Biochemist: The target is a mitogen-activated protein kinase kinase 1 interacting domain-containing protein: MTVKIVESLEKIIRTIPDIQSILILDRDGVSVVSAGDEIRNKGMLSSCFTSSIEQARKLGMGGQRFWTFQYESHQLVLLNLEPFAVFISATPSANTGILCCLGAQLKPILDECEEIVKEVSVIQ

The starting design is a 66-residue minibinder: DPDKIEYYEFPPNGDVNVMVVFDPKDKEYTLIIRARNPEDSPELKKIIDEVFDRIKNKKDVKIYVQ

In silico complex, binder last:
Amino acid sequence: MTVKIVESLEKIIRTIPDIQSILILDRDGVSVVSAGDEIRNKGMLSSCFTSSIEQARKLGMGGQRFWTFQYESHQLVLLNLEPFAVFISATPSANTGILCCLGAQLKPILDECEEIVKEVSVIQ
Amino acid sequence: DPDKIEYYEFPPNGDVNVMVVFDPKDKEYTLIIRARNPEDSPELKKIIDEVFDRIKNKKDVKIYVQ
């Protein structure tokens, strides 16, 4: 089951230019699946991401569309696709708009991730 | 109905800069982070907290009408 999910992520990486990695995390910041290069400092980034969502919720700001990070050597896009967070690493030349819109392509993959998480959880 | 978008940004000059773009009508927001190496910077969390404190208090907001 997990092998097919990784293969689907790898297909996205091969198909869309400049993507380096995709990482899917649960709400606790624990990696569910990933493909491509390792994202360093993912624990700190996940903590900041989760904290910002909680702060925004308390202020009644609604849904977070995405985070975007602009670095010298790469960019990151973080998507809030509850119950998961998705981190996408790409080269600086990647089209940020395309990265931010990957939610539709990721939906079937995230549905499979949710089923795997439910199989580990005994409760309905 | 006016499409007034709220912009919050902090700090104006720094190695790590966080901007929040908030649409109060549609109840959606985006964070834009510019940095050389934010994963190496402990300031990122503090800067995010400061931006949200400014949002809570409606401080230094810039309004953009589309």

Where do they meet?

Structural biologist: The binder's third strand pairs with the target's backbone from G63 to Q70, while its helix lies against target M44, C48, Q55, L59 and W67. The structures and the effect of every mutation come from a predictive model, not from measurement.

Biochemist: Each step mutates the best binder so far, the template. What does I48F do in the helix?

Structural biologist: It is predicted to destabilize the complex. Isoleucine and phenylalanine both touch target C48 and W67, so the ring adds bulk without finding a new partner and may fit less comfortably.

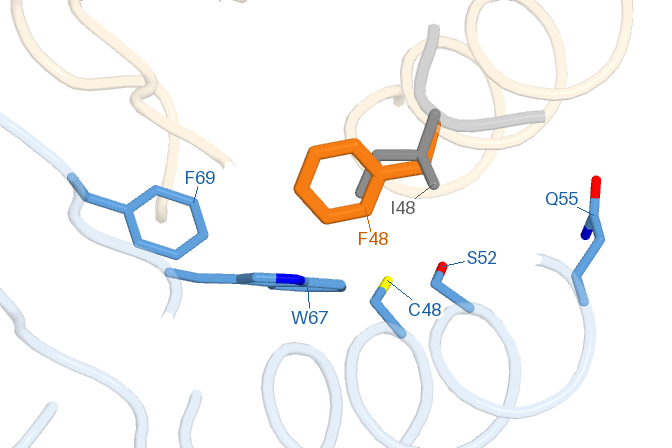
I48F near target C48, W67 and F69, with the old side chain gray, the new one orange and target residues blue. The close-ups each come from a single predicted structure, whose polar contacts are dashed; the text follows the consensus of the predictions, so the two can differ.

Biochemist: And L31Y, on the third strand?

Structural biologist: Predicted affinity falls. Tyrosine keeps leucine's backbone hydrogen bonds to target F66 and T68 and its contact with W67, and also reaches target Q64 and hydrogen-bonds to S52. But binder I48 loses target C48, which suggests crowding.

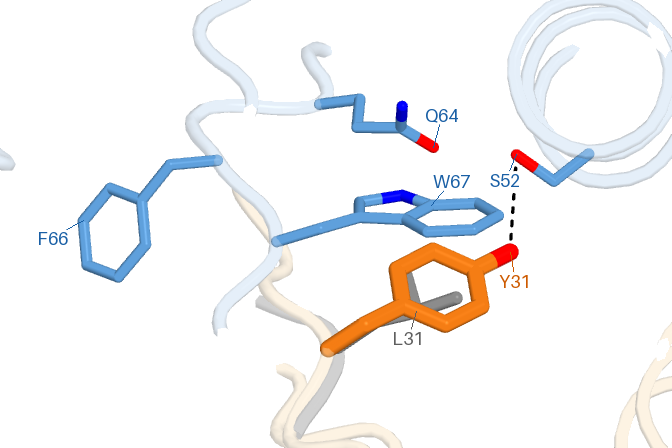
L31Y beside target S52, Q64, F66 and W67.

Biochemist: What about L31G?

Structural biologist: It comes out ahead in the prediction and becomes the template. Glycine keeps the backbone bonds but gives up target W67, which binder F52 now reaches. Binder R36 also gains a salt bridge to target E72. Removing the side chain may let the helix settle closer.

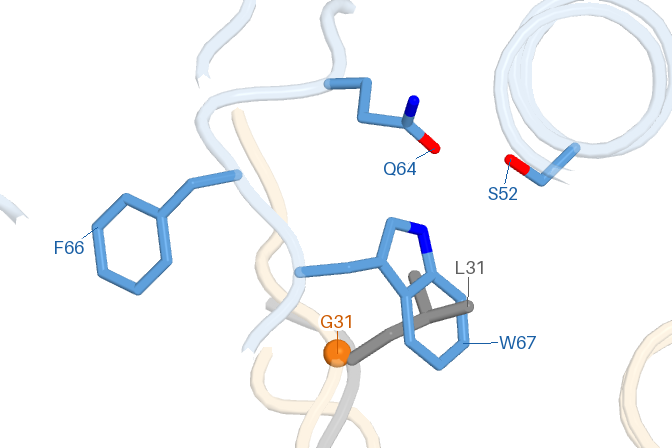
L31G beside target S52, Q64, F66 and W67.

Biochemist: How does L44I fare in the helix?

Structural biologist: Predicted affinity rises, so it is carried forward. Leucine rests against target M44, C48 and F69, whereas isoleucine only grazes those and Y71. The contacts don't explain the gain.

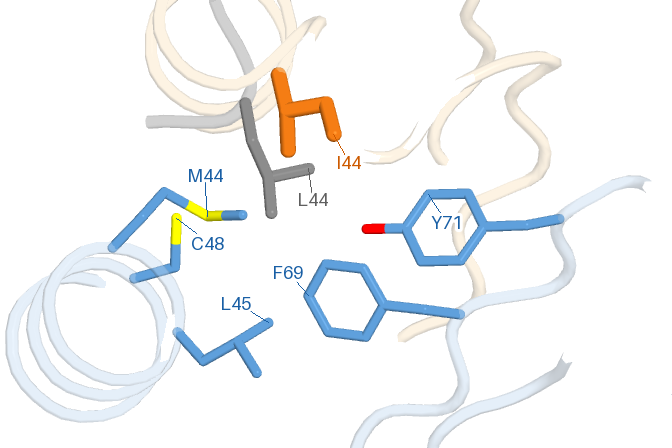
L44I among target M44, C48, F69 and Y71.

Biochemist: What happens with I33D+R34K in the third strand?

Structural biologist: The binder is far less likely to bind, by the model, which cannot place it reliably. In the template, I33 lies against target W67 and F69 and makes backbone bonds to T68 and Q70, while binder R34 just brushes Q70. Burying a carboxylate against aromatic rings is probably costly, though this step doesn't separate the two mutations.

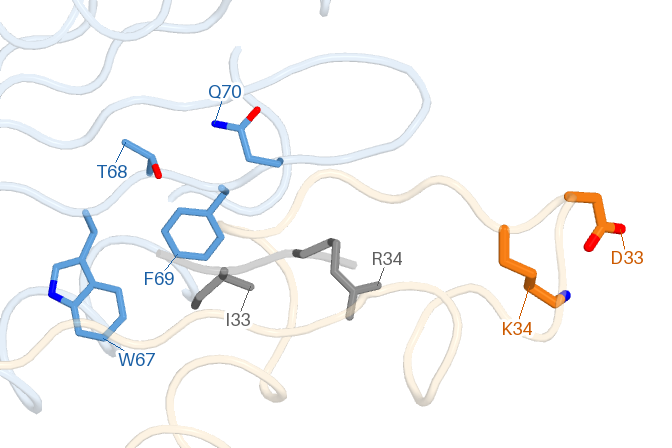
I33D+R34K, laid onto the earlier pose, with target W67, T68, F69 and Q70.

Biochemist: And P38A, in the loop after that strand?

Structural biologist: Predicted affinity falls sharply. Proline sits against target Y71 and H74, while alanine hardly reaches Y71. Alanine may sacrifice both that packing and the loop's preferred shape, with nothing to compensate.

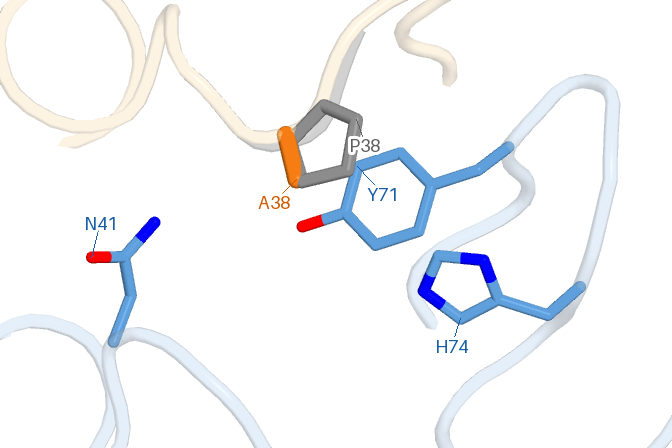
P38A near target N41, Y71 and H74.

Biochemist: What about K27G+I48V, in strand and helix?

Structural biologist: That pair comes out far behind in the prediction. Glycine keeps the backbone bond to target G63, and valine still meets target C48 and W67, so the contacts offer no explanation. A floppier strand or thinner packing could be responsible.

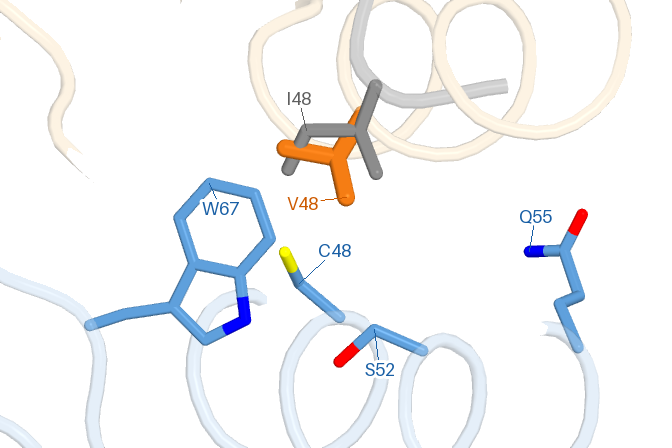
I48V with target C48, S52, Q55 and W67.

Biochemist: And Y29K+F52N?

Structural biologist: It is predicted to destabilize the complex severely, and no dependable pose emerges. On the strand, binder Y29 covers target A56, M61, G63 and Q64 and hydrogen-bonds to S52 and Q64. From the helix, binder F52 covers target S52, Q55, A56, L59, M61 and W67. Making both polar presumably strips the cover from a largely hydrophobic patch.

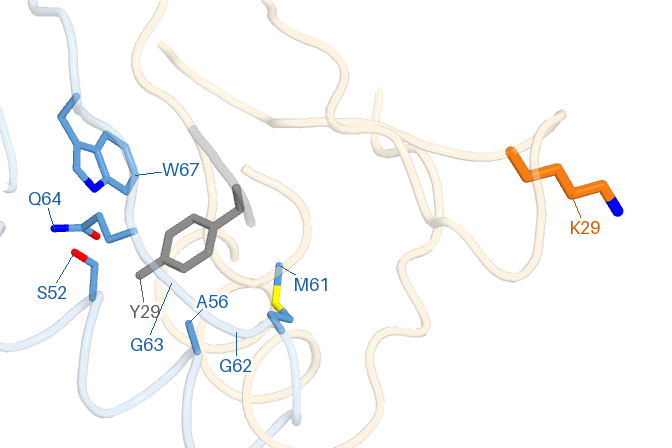
Y29K, laid onto the earlier pose, near target A56, M61, Q64 and W67.

Biochemist: What does Y29H do alone?

Structural biologist: Predicted affinity is much lower. Histidine only skims target G63 and Q64, and the binder shifts, bringing its Y8 onto target M61. The smaller, more polar ring seems unable to fill tyrosine's place.

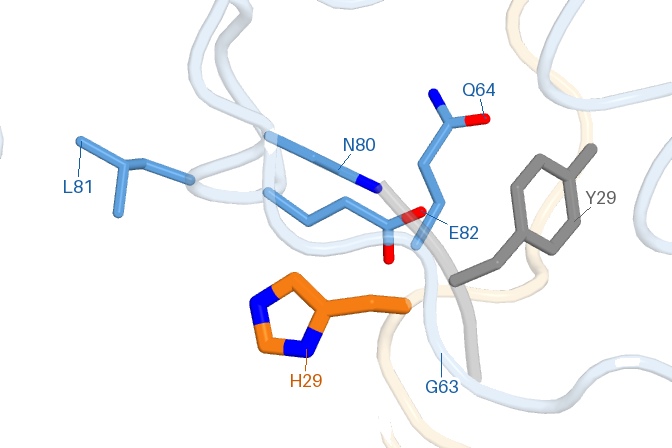
Y29H, with the old binder laid onto the new pose, near target G63, Q64 and N80.

Biochemist: How about F22L, on the second strand?

Structural biologist: By the model, it is much less likely to bind. Leucine still touches target M61, but binder I55 loses target L59, and a new salt bridge from binder E39 to target R40 doesn't make up for it. The phenyl ring may support the packing at this end of the helix.

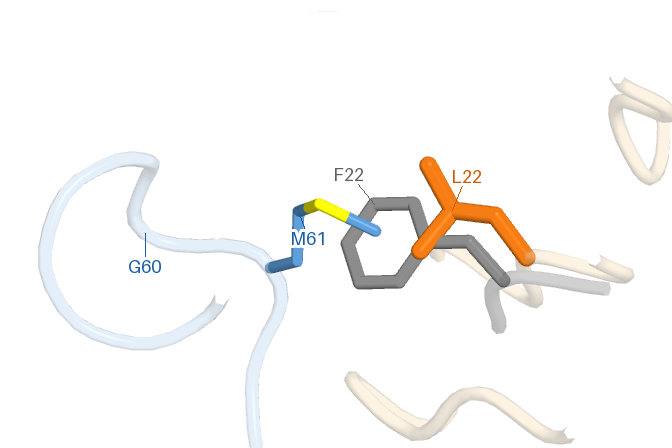
F22L beside target G60 and M61.

Biochemist: And F22Y+N37K?

Structural biologist: This comes out behind in the prediction. Tyrosine retains target M61, and lysine in the loop, like asparagine, scarcely meets target Y71. Binder E28 loses its salt bridge to target R65, which might matter, but neither mutation can be singled out.

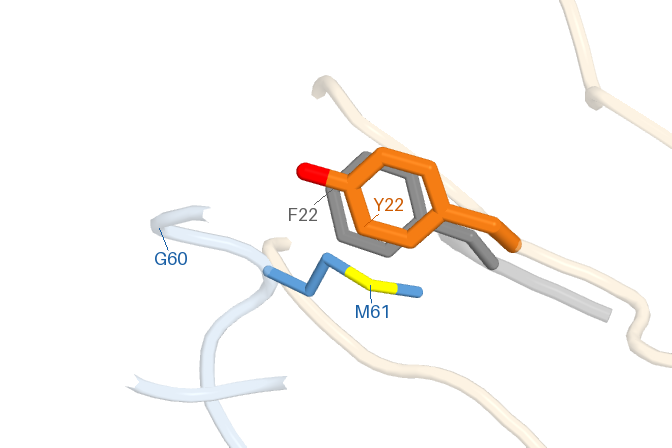
F22Y beside target G60 and M61.

Biochemist: What comes of G31I+N37Y?

Structural biologist: Predicted affinity is essentially unchanged, and the template stays. Isoleucine touches target W67, the tyrosine forms a backbone hydrogen bond with target Y71, and binder E39 gains target K42, L45 and F69. Meanwhile binder I33 loses W67, and binder Y29 and A35 lose hydrogen bonds to target S52 and Q70. Gains and losses may cancel, and glycine is evidently not the only option at 31.

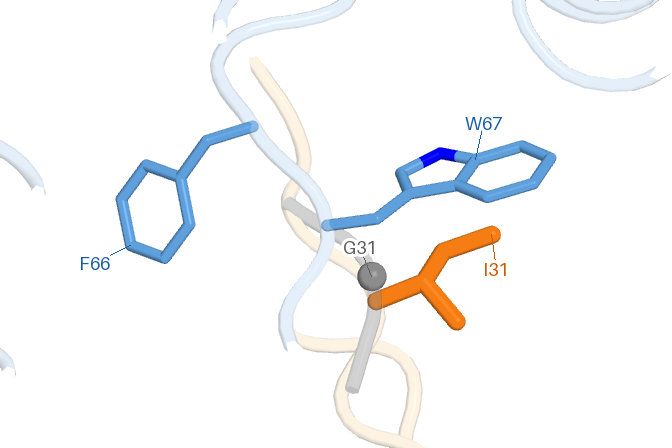
G31I next to target F66 and W67.

Biochemist: And Y29F+P38N?

Structural biologist: Together they are predicted to stabilize the complex, and both join the template. Phenylalanine keeps the backbone bonds to target G63 and R65, gives up the hydrogen bonds to S52 and Q64, and trades M61 for W67. Asparagine has no lasting target contact, but binder Y8 picks up M61, and binder E39 and D40 reach target Y71 and N41. The loop may rearrange in a way that alanine didn't allow, although either mutation could supply the gain.

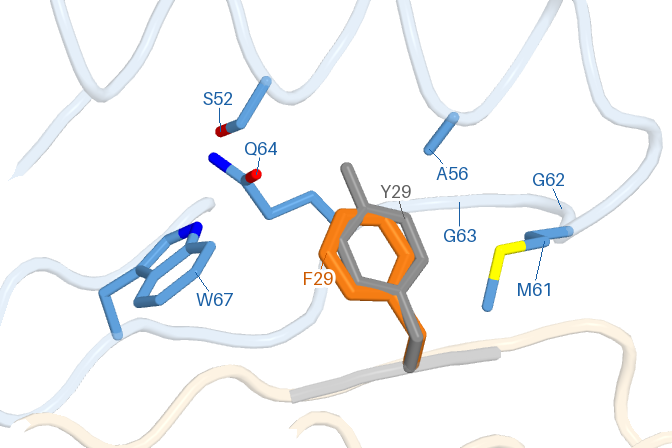
Y29F among target S52, A56, M61, Q64 and W67.

Biochemist: What does K45L do in the helix?

Structural biologist: Predicted affinity is lower. Both side chains lie against target S47 and C48, but binder I44 loses target M44 and binder I48 loses target F69. Despite an added hydrogen bond from binder D40 to target N41, the branched leucine may seat the helix less well.

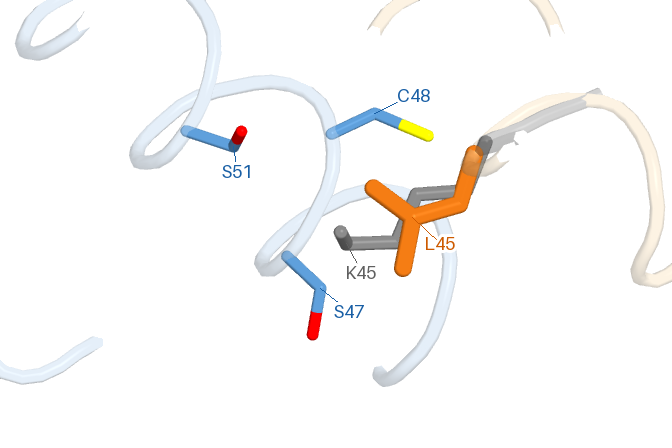
K45L near target S47, C48 and S51.

Biochemist: How about F29K+I55V?

Structural biologist: It comes out far behind in the prediction, with the binder's placement left uncertain. Binder F29 had covered target A56 and W67, and binder I55 had met target L59 and M61. Lysine again looks ill-suited to this nonpolar spot, but it never appears alone, and the shorter valine may contribute.

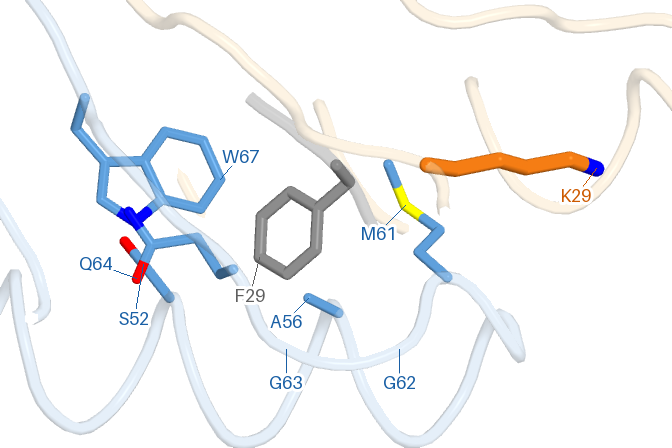
F29K among target A56, M61, Q64 and W67.

Biochemist: And V20T, on the second strand?

Structural biologist: Predicted affinity falls steeply. Valine only grazes target M61 and W67, and threonine holds no steady contact. Binder F29 trades target G63 for M61, binder Y8 loses M61, and binder E39 loses a hydrogen bond to target H74. A hydroxyl here may disturb the hydrophobic packing behind the interface.

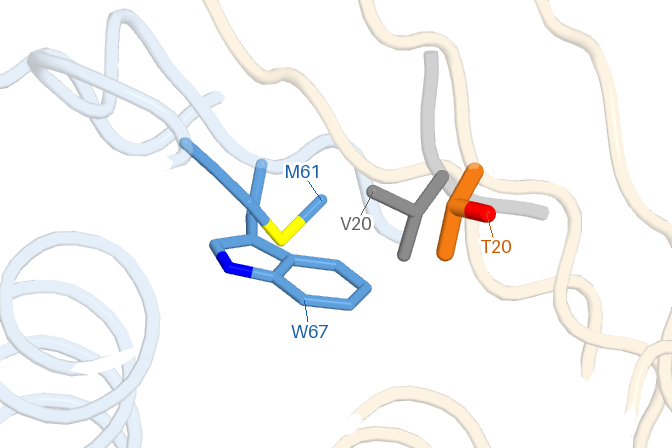
V20T near target M61 and W67.

Biochemist: Which design is best overall?

Structural biologist: The one carrying Y29F+L31G+P38N+L44I, whose predicted affinity is far higher than the starting design's: DPDKIEYYEFPPNGDVNVMVVFDPKDKEFTGIIRARNNEDSPEIKKIIDEVFDRIKNKKDVKIYVQ

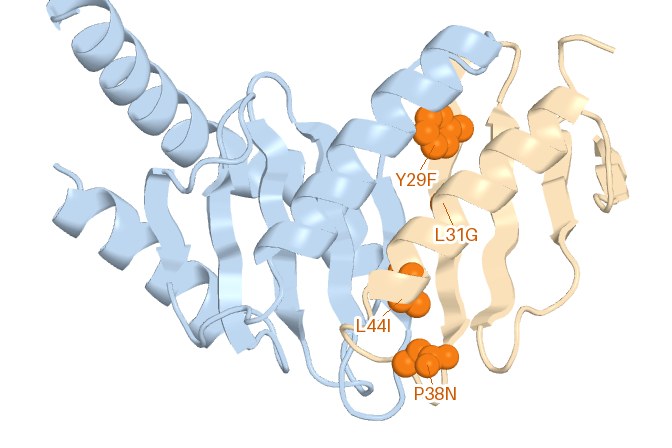
The final complex, with the target pale blue, the binder pale orange and side chains that differ from the start as orange spheres.

Biochemist: So what does this target want from a binder?

Structural biologist: The predictions favor a strand that pairs through binder positions 27, 29, 31, 33 and 35, with nonpolar side chains covering target C48, L59, M61, W67 and F69. On the binder, that means phenylalanine at 22, 29 and 52, isoleucine at 33, 44, 48 and 55, and valine at 20, though the evidence for 33, 52 and 55 comes from contacts and paired mutations. Glycine suits 31 and lysine suits 45, while E28, E39 and D49 supply polar contacts around the edge.

They disfavor charged or more polar replacements in that hydrophobic layer, tyrosine at 31, phenylalanine at 48, and leucine at 22 or 45. At 38, they favor proline over alanine, and accept asparagine alongside binder F29.